# Binder design against an archaeal DsrH-like protein

The target is a DsrH-like protein from Archaea. Its binding site spans helices, strands and loops, mixing hydrophobic side chains with charged ones.

Target sequence: MNGGELLDDSENTTRDVFLLTKPPKSDRAKICLRLAALSKNAILYLAGDGVYNLLGDAIEALPSARIFACKEDLEARGVQPGRIAETHCDFYDILVEEMMLDGNRIYTF

Starting 88-residue minibinder: GKEEKYTIPEDELTLENFNKFRKGKNSFELDGKLKYVKKFSKEDRKKLKELLKSGNYEKVENFFNVKRDSSGKLVAKALSFEEYLKKQ

The two are predicted to dock like this:
Amino acid sequence: MNGGELLDDSENTTRDVFLLTKPPKSDRAKICLRLAALSKNAILYLAGDGVYNLLGDAIEALPSARIFACKEDLEARGVQPGRIAETHCDFYDILVEEMMLDGNRIYTF
Amino acid sequence: GKEEKYTIPEDELTLENFNKFRKGKNSFELDGKLKYVKKFSKEDRKKLKELLKSGNYEKVENFFNVKRDSSGKLVAKALSFEEYLKKQ
């Protein structure tokens, strides 16, 4: 049986999932972004007032993390996602599935 | 309180402290089997989606920050990273 060698790669699919809902002036946003920058397998979801973090420079310190932003929240607040954030009409479906994957660690801010 | 309005010192926002926290207990990984004492149902997924869409983020946080026993009864609340560092 020769198909079992990829089990070590399953640990690299475990993610630190960061949900950020607070604006950039908050201590929670500062902490969230610093922890995401320290994580080697981070994904960052911006919802609510968290989308305002796209207006600051701190989020650019996350070169390896994928960043998703809620399209409805962006539009409600007049924030453009730029090139660094993915937007999807299925944002909440994507987020819920990510938060509920076995092994993922969930950090809400 | 659980989260006093204080700034965490910059020297405590380190990879070492975050790794200790990740191994500790905040993600309900006390032994790797307690992440979700109860498997999430289709109704749990629907509820979480409704909370997220309504902007009820306090309840979203509580959705993941609690620990339940095998019968589903609430037995603990997980610490945030800020709370973890404060209680060192």

All structures and binding outcomes here come from computed models of the complex, not from measurements. Every mutation is in the binder, and each variant is compared with the baseline, the best design so far.

## 1. Positions 57 and 82

True or false: mutating tyrosine 57 to arginine and glutamate 82 to serine would improve predicted binding.

False, it would underperform. In the baseline, Tyr57 rests against the target's Thr21, Ala47 and Gly48 and hydrogen-bonds to the Gly48 backbone, while Glu82 forms a salt bridge with target Arg28. The variant has no reliable placement, and either mutation could be responsible.

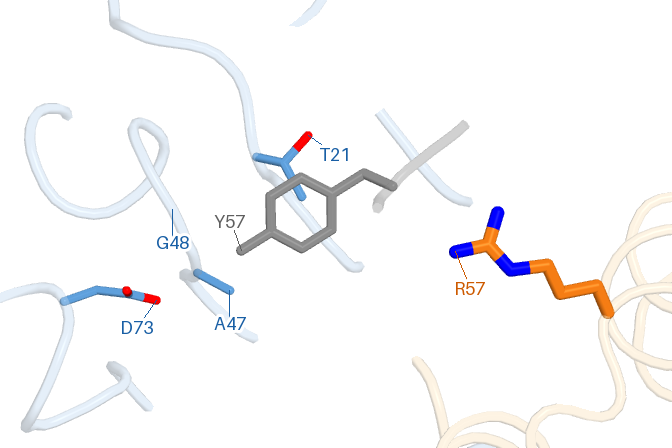
Tyrosine 57 to arginine, overlaid on the baseline near Thr21, Ala47 and Gly48, with the old side chain gray, the new orange and target residues blue. Each close-up shows one of several predicted models, with close polar atoms joined by dashes; some don't hold up in repeat predictions, and the text doesn't count them.

## 2. Positions 53 and 82

Is complex formation predicted to be favoured or disfavoured by lysine 53 to phenylalanine with glutamate 82 to asparagine?

Disfavoured. Phe53 meets the target's Tyr92 as the lysine did, but the shorter, neutral Asn82 only grazes target Arg28 and Phe109. The lost salt bridge is a plausible cause, though not an isolated one.

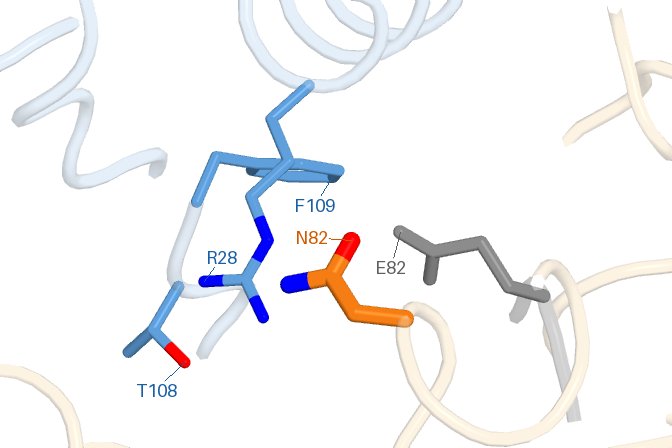
Glutamate 82 to asparagine, near target Arg28, Thr108 and Phe109.

## 3. Position 61

Is glutamate 61 to tyrosine likely to strengthen predicted binding?

No, it probably weakens it. Loop residue Glu61 pairs with the target's Arg28, whereas Tyr61 lies against target Tyr92 and the binder sits differently. The charge pair may help set the binder's orientation.

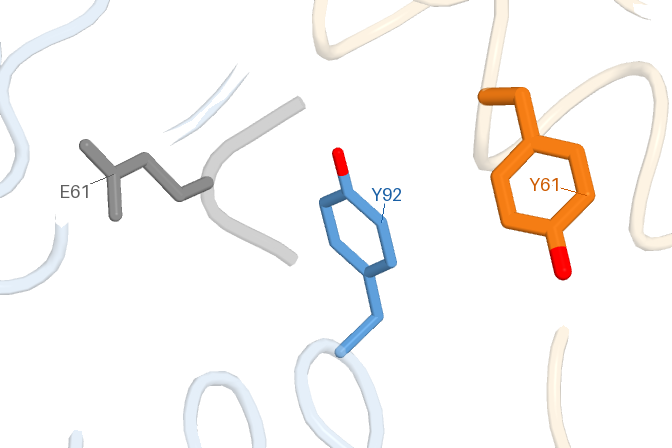
Glutamate 61 to tyrosine, beside target Tyr92.

## 4. Positions 14 and 61

True or false: a variant with threonine 14 to isoleucine and glutamate 61 to leucine would beat the baseline in predicted binding.

False, it would fall far behind, with no dependable binding arrangement. Thr14 only brushes the target's Leu38, while Glu61 supplies a salt bridge that leucine cannot. That makes position 61 the more obvious suspect, without clearing Ile14.

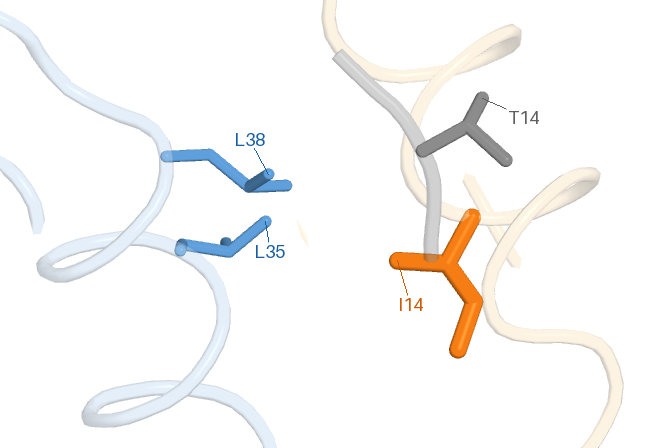
Threonine 14 to isoleucine, overlaid on the baseline near target Leu35 and Leu38.

## 5. Positions 52 and 61

Do the models favour or disfavour the complex after leucine 52 to threonine and glutamate 61 to leucine?

They disfavour it. Leu52, in the second helix, touches the target's Tyr92 and Leu95; the smaller Thr52 meets target Val96 instead. Leu61 trades the salt bridge for contact with target Tyr92, and the binder shifts. Every replacement of Glu61 accompanies a decline, suggesting that its charge matters.

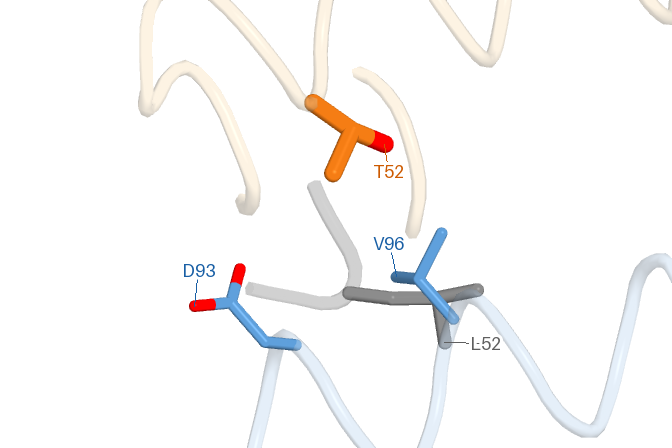
Leucine 52 to threonine, near target Asp93 and Val96.

## 6. Positions 18 and 35

Are phenylalanine 18 to glutamate and lysine 35 to leucine likely to strengthen predicted binding?

No, they probably weaken it greatly, and the complex cannot be modelled with confidence. The binder's Phe18, in its first helix, nestles against target Leu35 and Tyr107, while Lys35 has no lasting contact. Putting a charge into that hydrophobic patch is the likelier problem.

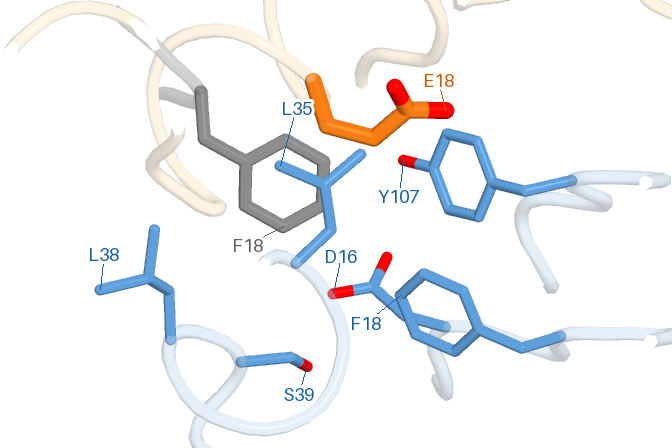
Phenylalanine 18 to glutamate, overlaid on the baseline near target Leu35 and Tyr107.

## 7. Positions 18 and 57

True or false: phenylalanine 18 to leucine with tyrosine 57 to arginine would outperform the baseline in modelled binding.

False, it would do far worse, again without a trustworthy placement. Leucine stays hydrophobic, but the variant gives up the rings that meet the target's Tyr107 and Gly48. Both positions may prefer aromatics, although neither is tested alone.

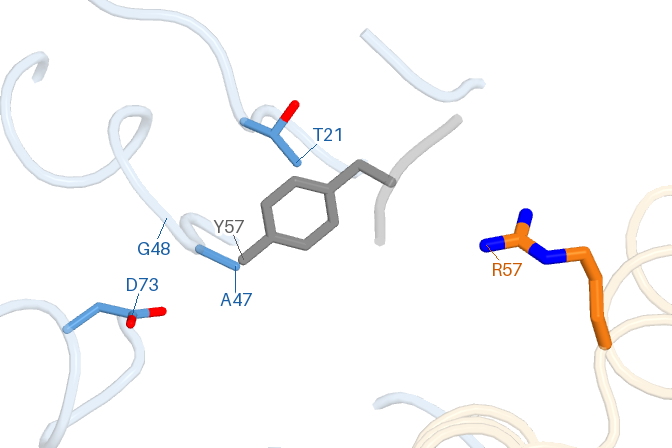
Tyrosine 57 to arginine, overlaid on the baseline near target Thr21, Ala47, Gly48 and Asp73.

## 8. Position 36

Is complex formation predicted to be favoured or disfavoured by tyrosine 36 to aspartate?

Favoured, and Asp36 joins the baseline. Neither side chain at this strand position holds a steady contact, so the effect seems indirect. The binder shifts, and its Asn26 gains hydrogen bonds to the backbone of target Asn104 and Ile106. These may outweigh the losses, which include binder Arg45's salt bridge with target Glu97.

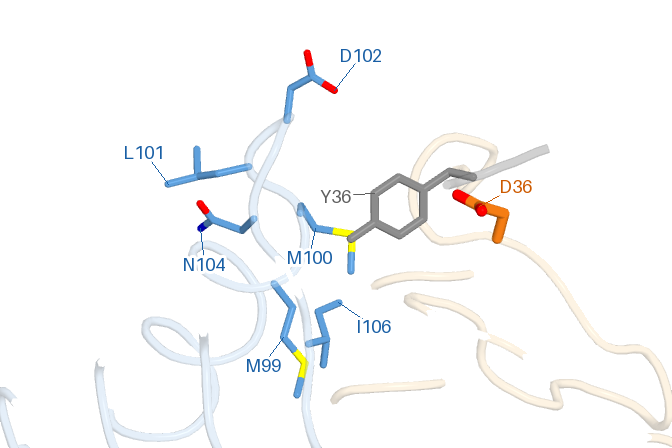
Tyrosine 36 to aspartate, near target Met100, Asp102, Asn104 and Ile106.

## 9. Position 3

Is glutamate 3 to valine likely to strengthen predicted binding?

No, it is probably neutral. Neither residue in this terminal loop engages the target consistently, which fits the tie. The baseline keeps Glu3.

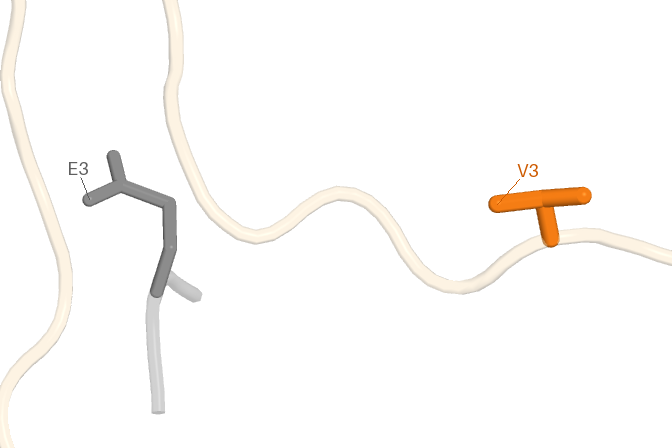
Glutamate 3 to valine, with no target residue close enough to draw.

## 10. Positions 6 and 65

True or false: tyrosine 6 to phenylalanine with asparagine 65 to glutamate would improve predicted binding.

True, and both mutations are carried forward. Neither strand position keeps in contact with the target, before or after. The contacts therefore do not explain the gain, and neither mutation can be credited alone.

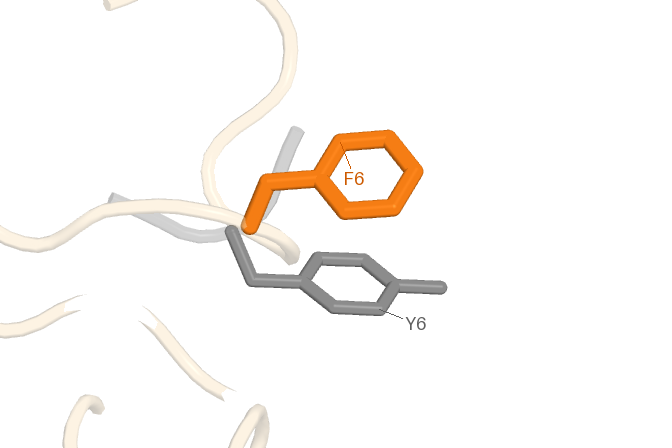
Tyrosine 6 to phenylalanine, with no target residue near enough to show.

## 11. Positions 13 and 45

Do the models favour or disfavour the complex after leucine 13 to tyrosine and arginine 45 to leucine?

They strongly disfavour it. Leu13 fits against the target's helical Ile31, Arg34 and Leu35, but Tyr13 keeps only Ile31. Leu45 still reaches target Met100, though binder Phe40 loses it. The bulky tyrosine may fit poorly, and Leu45 may share the blame.

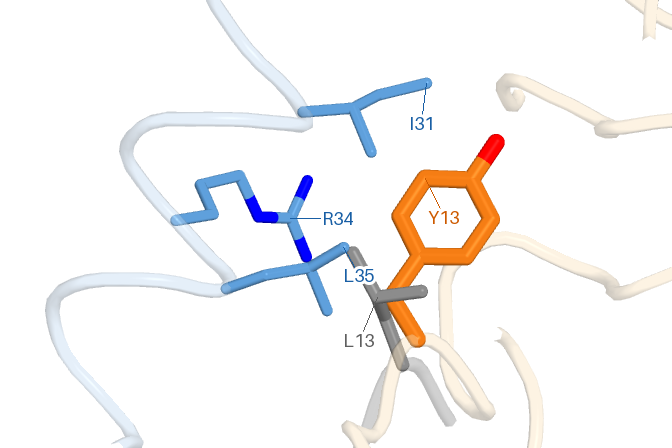
Leucine 13 to tyrosine, beside target Ile31, Arg34 and Leu35.

## 12. Positions 15 and 53

Are leucine 15 to methionine and lysine 53 to glutamate likely to strengthen predicted binding?

No, they probably weaken it. Met15 preserves contact with the target's Leu35, Leu38, Ser39 and Tyr107. Glu53 still meets target Tyr92, although binder Lys49 no longer does. These small differences explain little, but a negative charge near target Asp93 could be unwelcome.

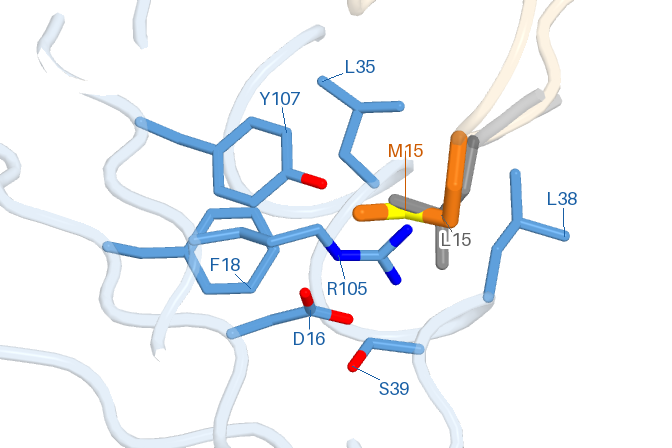
Leucine 15 to methionine, among target Leu35, Leu38, Ser39 and Tyr107.

## 13. Positions 11 and 40

True or false: aspartate 11 to alanine with phenylalanine 40 to tyrosine would beat the baseline in computed binding.

False, it would underperform. Ala11 drops a faint contact with the target's Arg34, and Tyr40 stays against target Met100, adding a hydroxyl beside a nonpolar partner. Elsewhere, binder Glu61 loses its salt bridge with target Arg28. Any of these could contribute.

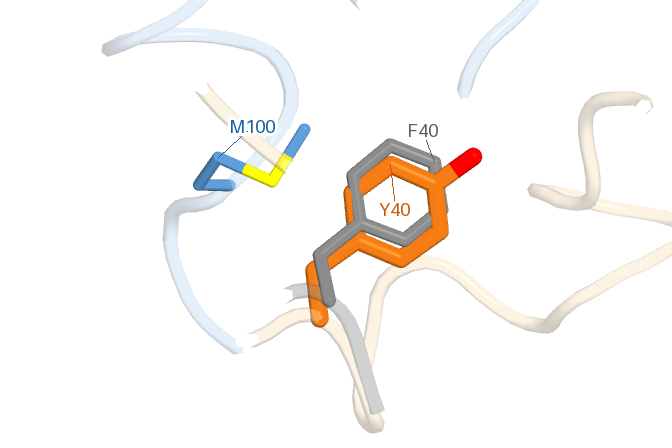
Phenylalanine 40 to tyrosine, beside target Met100.

## 14. Positions 57 and 68

Is complex formation predicted to be favoured or disfavoured by tyrosine 57 to phenylalanine with arginine 68 to lysine?

Disfavoured. Phe57 keeps the ring contacts, but lacks the hydroxyl for hydrogen bonding to the target's Gly48 backbone and Tyr92. Arg68 forms a salt bridge with target Asp27, which Lys68 hardly reaches. Both conservative mutations thus remove polar interactions.

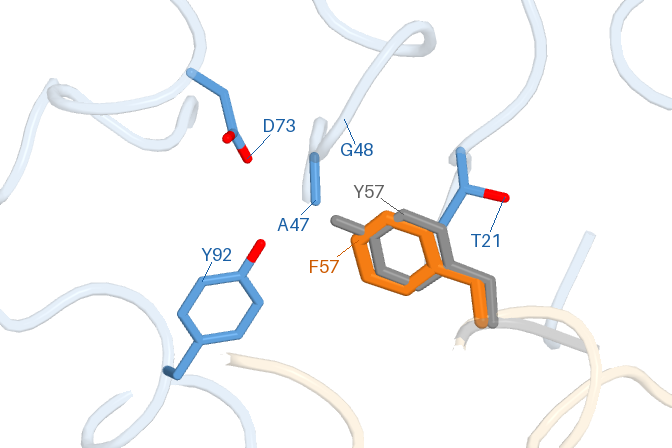
Tyrosine 57 to phenylalanine, near target Thr21, Ala47, Gly48 and Tyr92.

## 15. Positions 68 and 74

Are arginine 68 to isoleucine and leucine 74 to histidine likely to strengthen predicted binding?

No, they probably weaken it. Both original strand residues contact the target's Asp27, and neither replacement holds on to the target. Removing Arg68 also removes a like charge near target Lys30, but that apparently does not compensate.

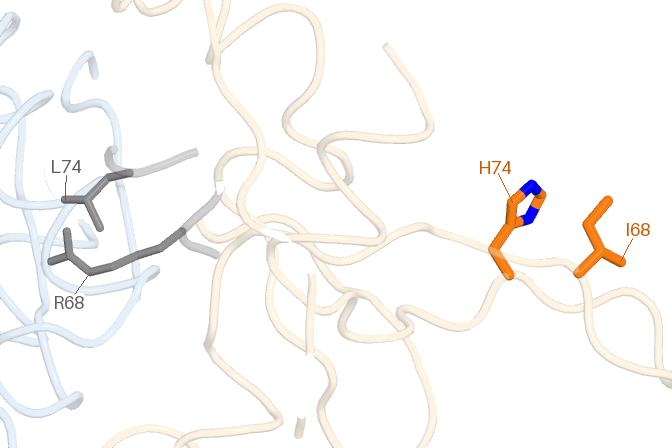
Arginine 68 to isoleucine and leucine 74 to histidine, with no target residue in drawing range.

## 16. Positions 26 and 62

True or false: asparagine 26 to tryptophan with asparagine 62 to histidine would improve modelled binding.

False, it would underperform. His62 retains the backbone hydrogen bonds with the target's Arg28 and Thr108 and adds bonding to the Thr108 side chain. Trp26, however, only skims target Arg105 and Ile106, losing the asparagine's hydrogen bonds. Position 26 looks the likelier cause.

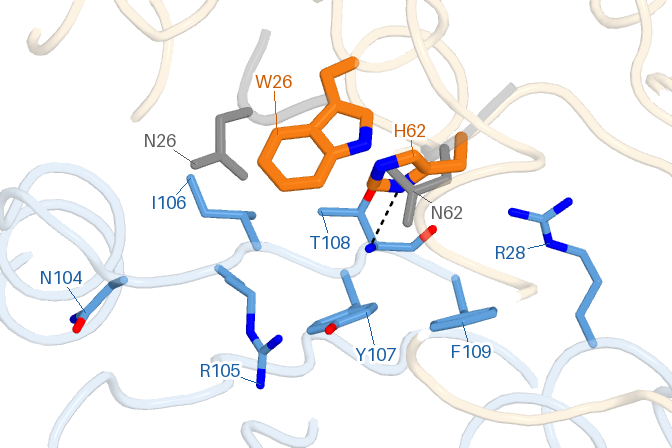
Asparagine 26 to tryptophan and asparagine 62 to histidine, near target Arg28 and Asn104 through Phe109.

## 17. Positions 56 and 76

Do the models favour or disfavour the complex after asparagine 56 to glutamine and alanine 76 to leucine?

They favour it, and both mutations enter the baseline. Neither original residue has a persistent contact, nor does Gln56, while Leu76 just reaches the target's Ile31. The backbones of binder Asp11 and Leu13 gain hydrogen bonds to target Arg34, as binder Glu10 loses its salt bridge there. This adjustment may explain the gain, which belongs to the pair.

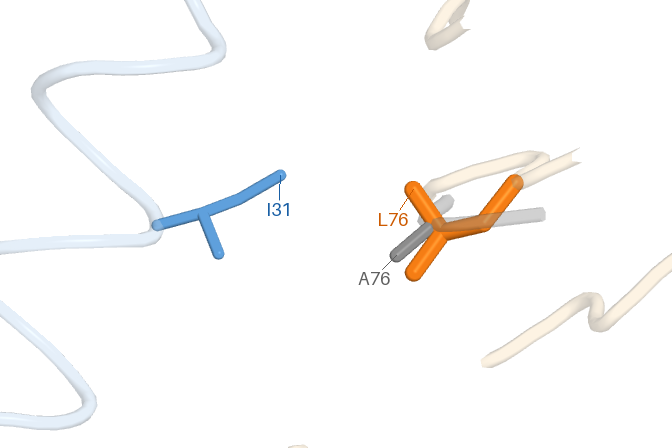
Alanine 76 to leucine, beside target Ile31.

## 18. Positions 15 and 52

Are leucine 15 to valine and leucine 52 to arginine likely to strengthen predicted binding?

No, they probably weaken it greatly. The shorter Val15 reaches the target's Leu38 but loses Leu35 and Tyr107. Arg52 extends beyond target Tyr92 to Leu19, Leu95 and Met99, hydrophobic neighbours that probably suit its charge poorly. The backbone hydrogen bonds to target Arg34 also disappear.

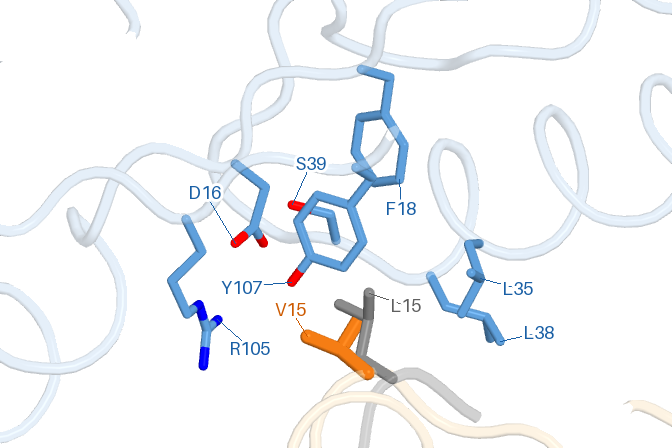
Leucine 15 to valine, near target Leu35, Leu38, Ser39 and Tyr107.

## What this target wants

The best design is variant 17, carrying Phe6, Asp36, Gln56, Glu65 and Leu76. Its interface is modelled with confidence, and its predicted binding is far better than the starting design's.

Final sequence: GKEEKFTIPEDELTLENFNKFRKGKNSFELDGKLKDVKKFSKEDRKKLKELLKSGQYEKVENFFEVKRDSSGKLVLKALSFEEYLKKQ

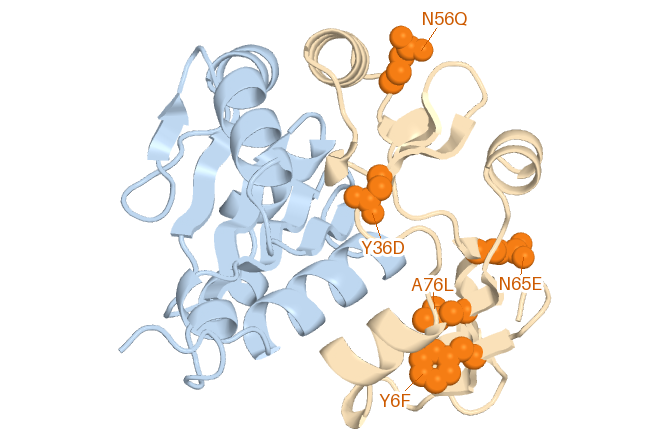
The final complex, with the target pale blue, the binder pale orange and the mutated side chains as orange spheres.

The predictions favour hydrophobic cover on both sides of the site. Binder Leu13, Leu15 and aromatic Phe18 cover the target's patch around Ile31, Leu35 and Tyr107. Binder Phe28, Val37, Phe40, Leu48 and Leu52 cover the region of target Tyr92, Val96, Met99, Met100 and Ile106.

They also favour specific polar partners: binder Tyr57 with its hydroxyl, Asn26 against the target's backbone, and backbone bonding from binder residues 60, 62 and 64 to target Arg28 or Thr108. Binder Arg68 complements target Asp27, and binder Lys49 and Lys53 complement target Asp93. Acidic Glu61 pairs first with target Arg28 and finally with target Lys22.

The models argue against placing charges in the hydrophobic patches, resizing well-fitted leucines or stripping out these polar groups, although most of that evidence comes from paired mutations. Every predicted gain comes from positions with little or no direct contact, so the predictions favour preserving the interface residues and varying those around them.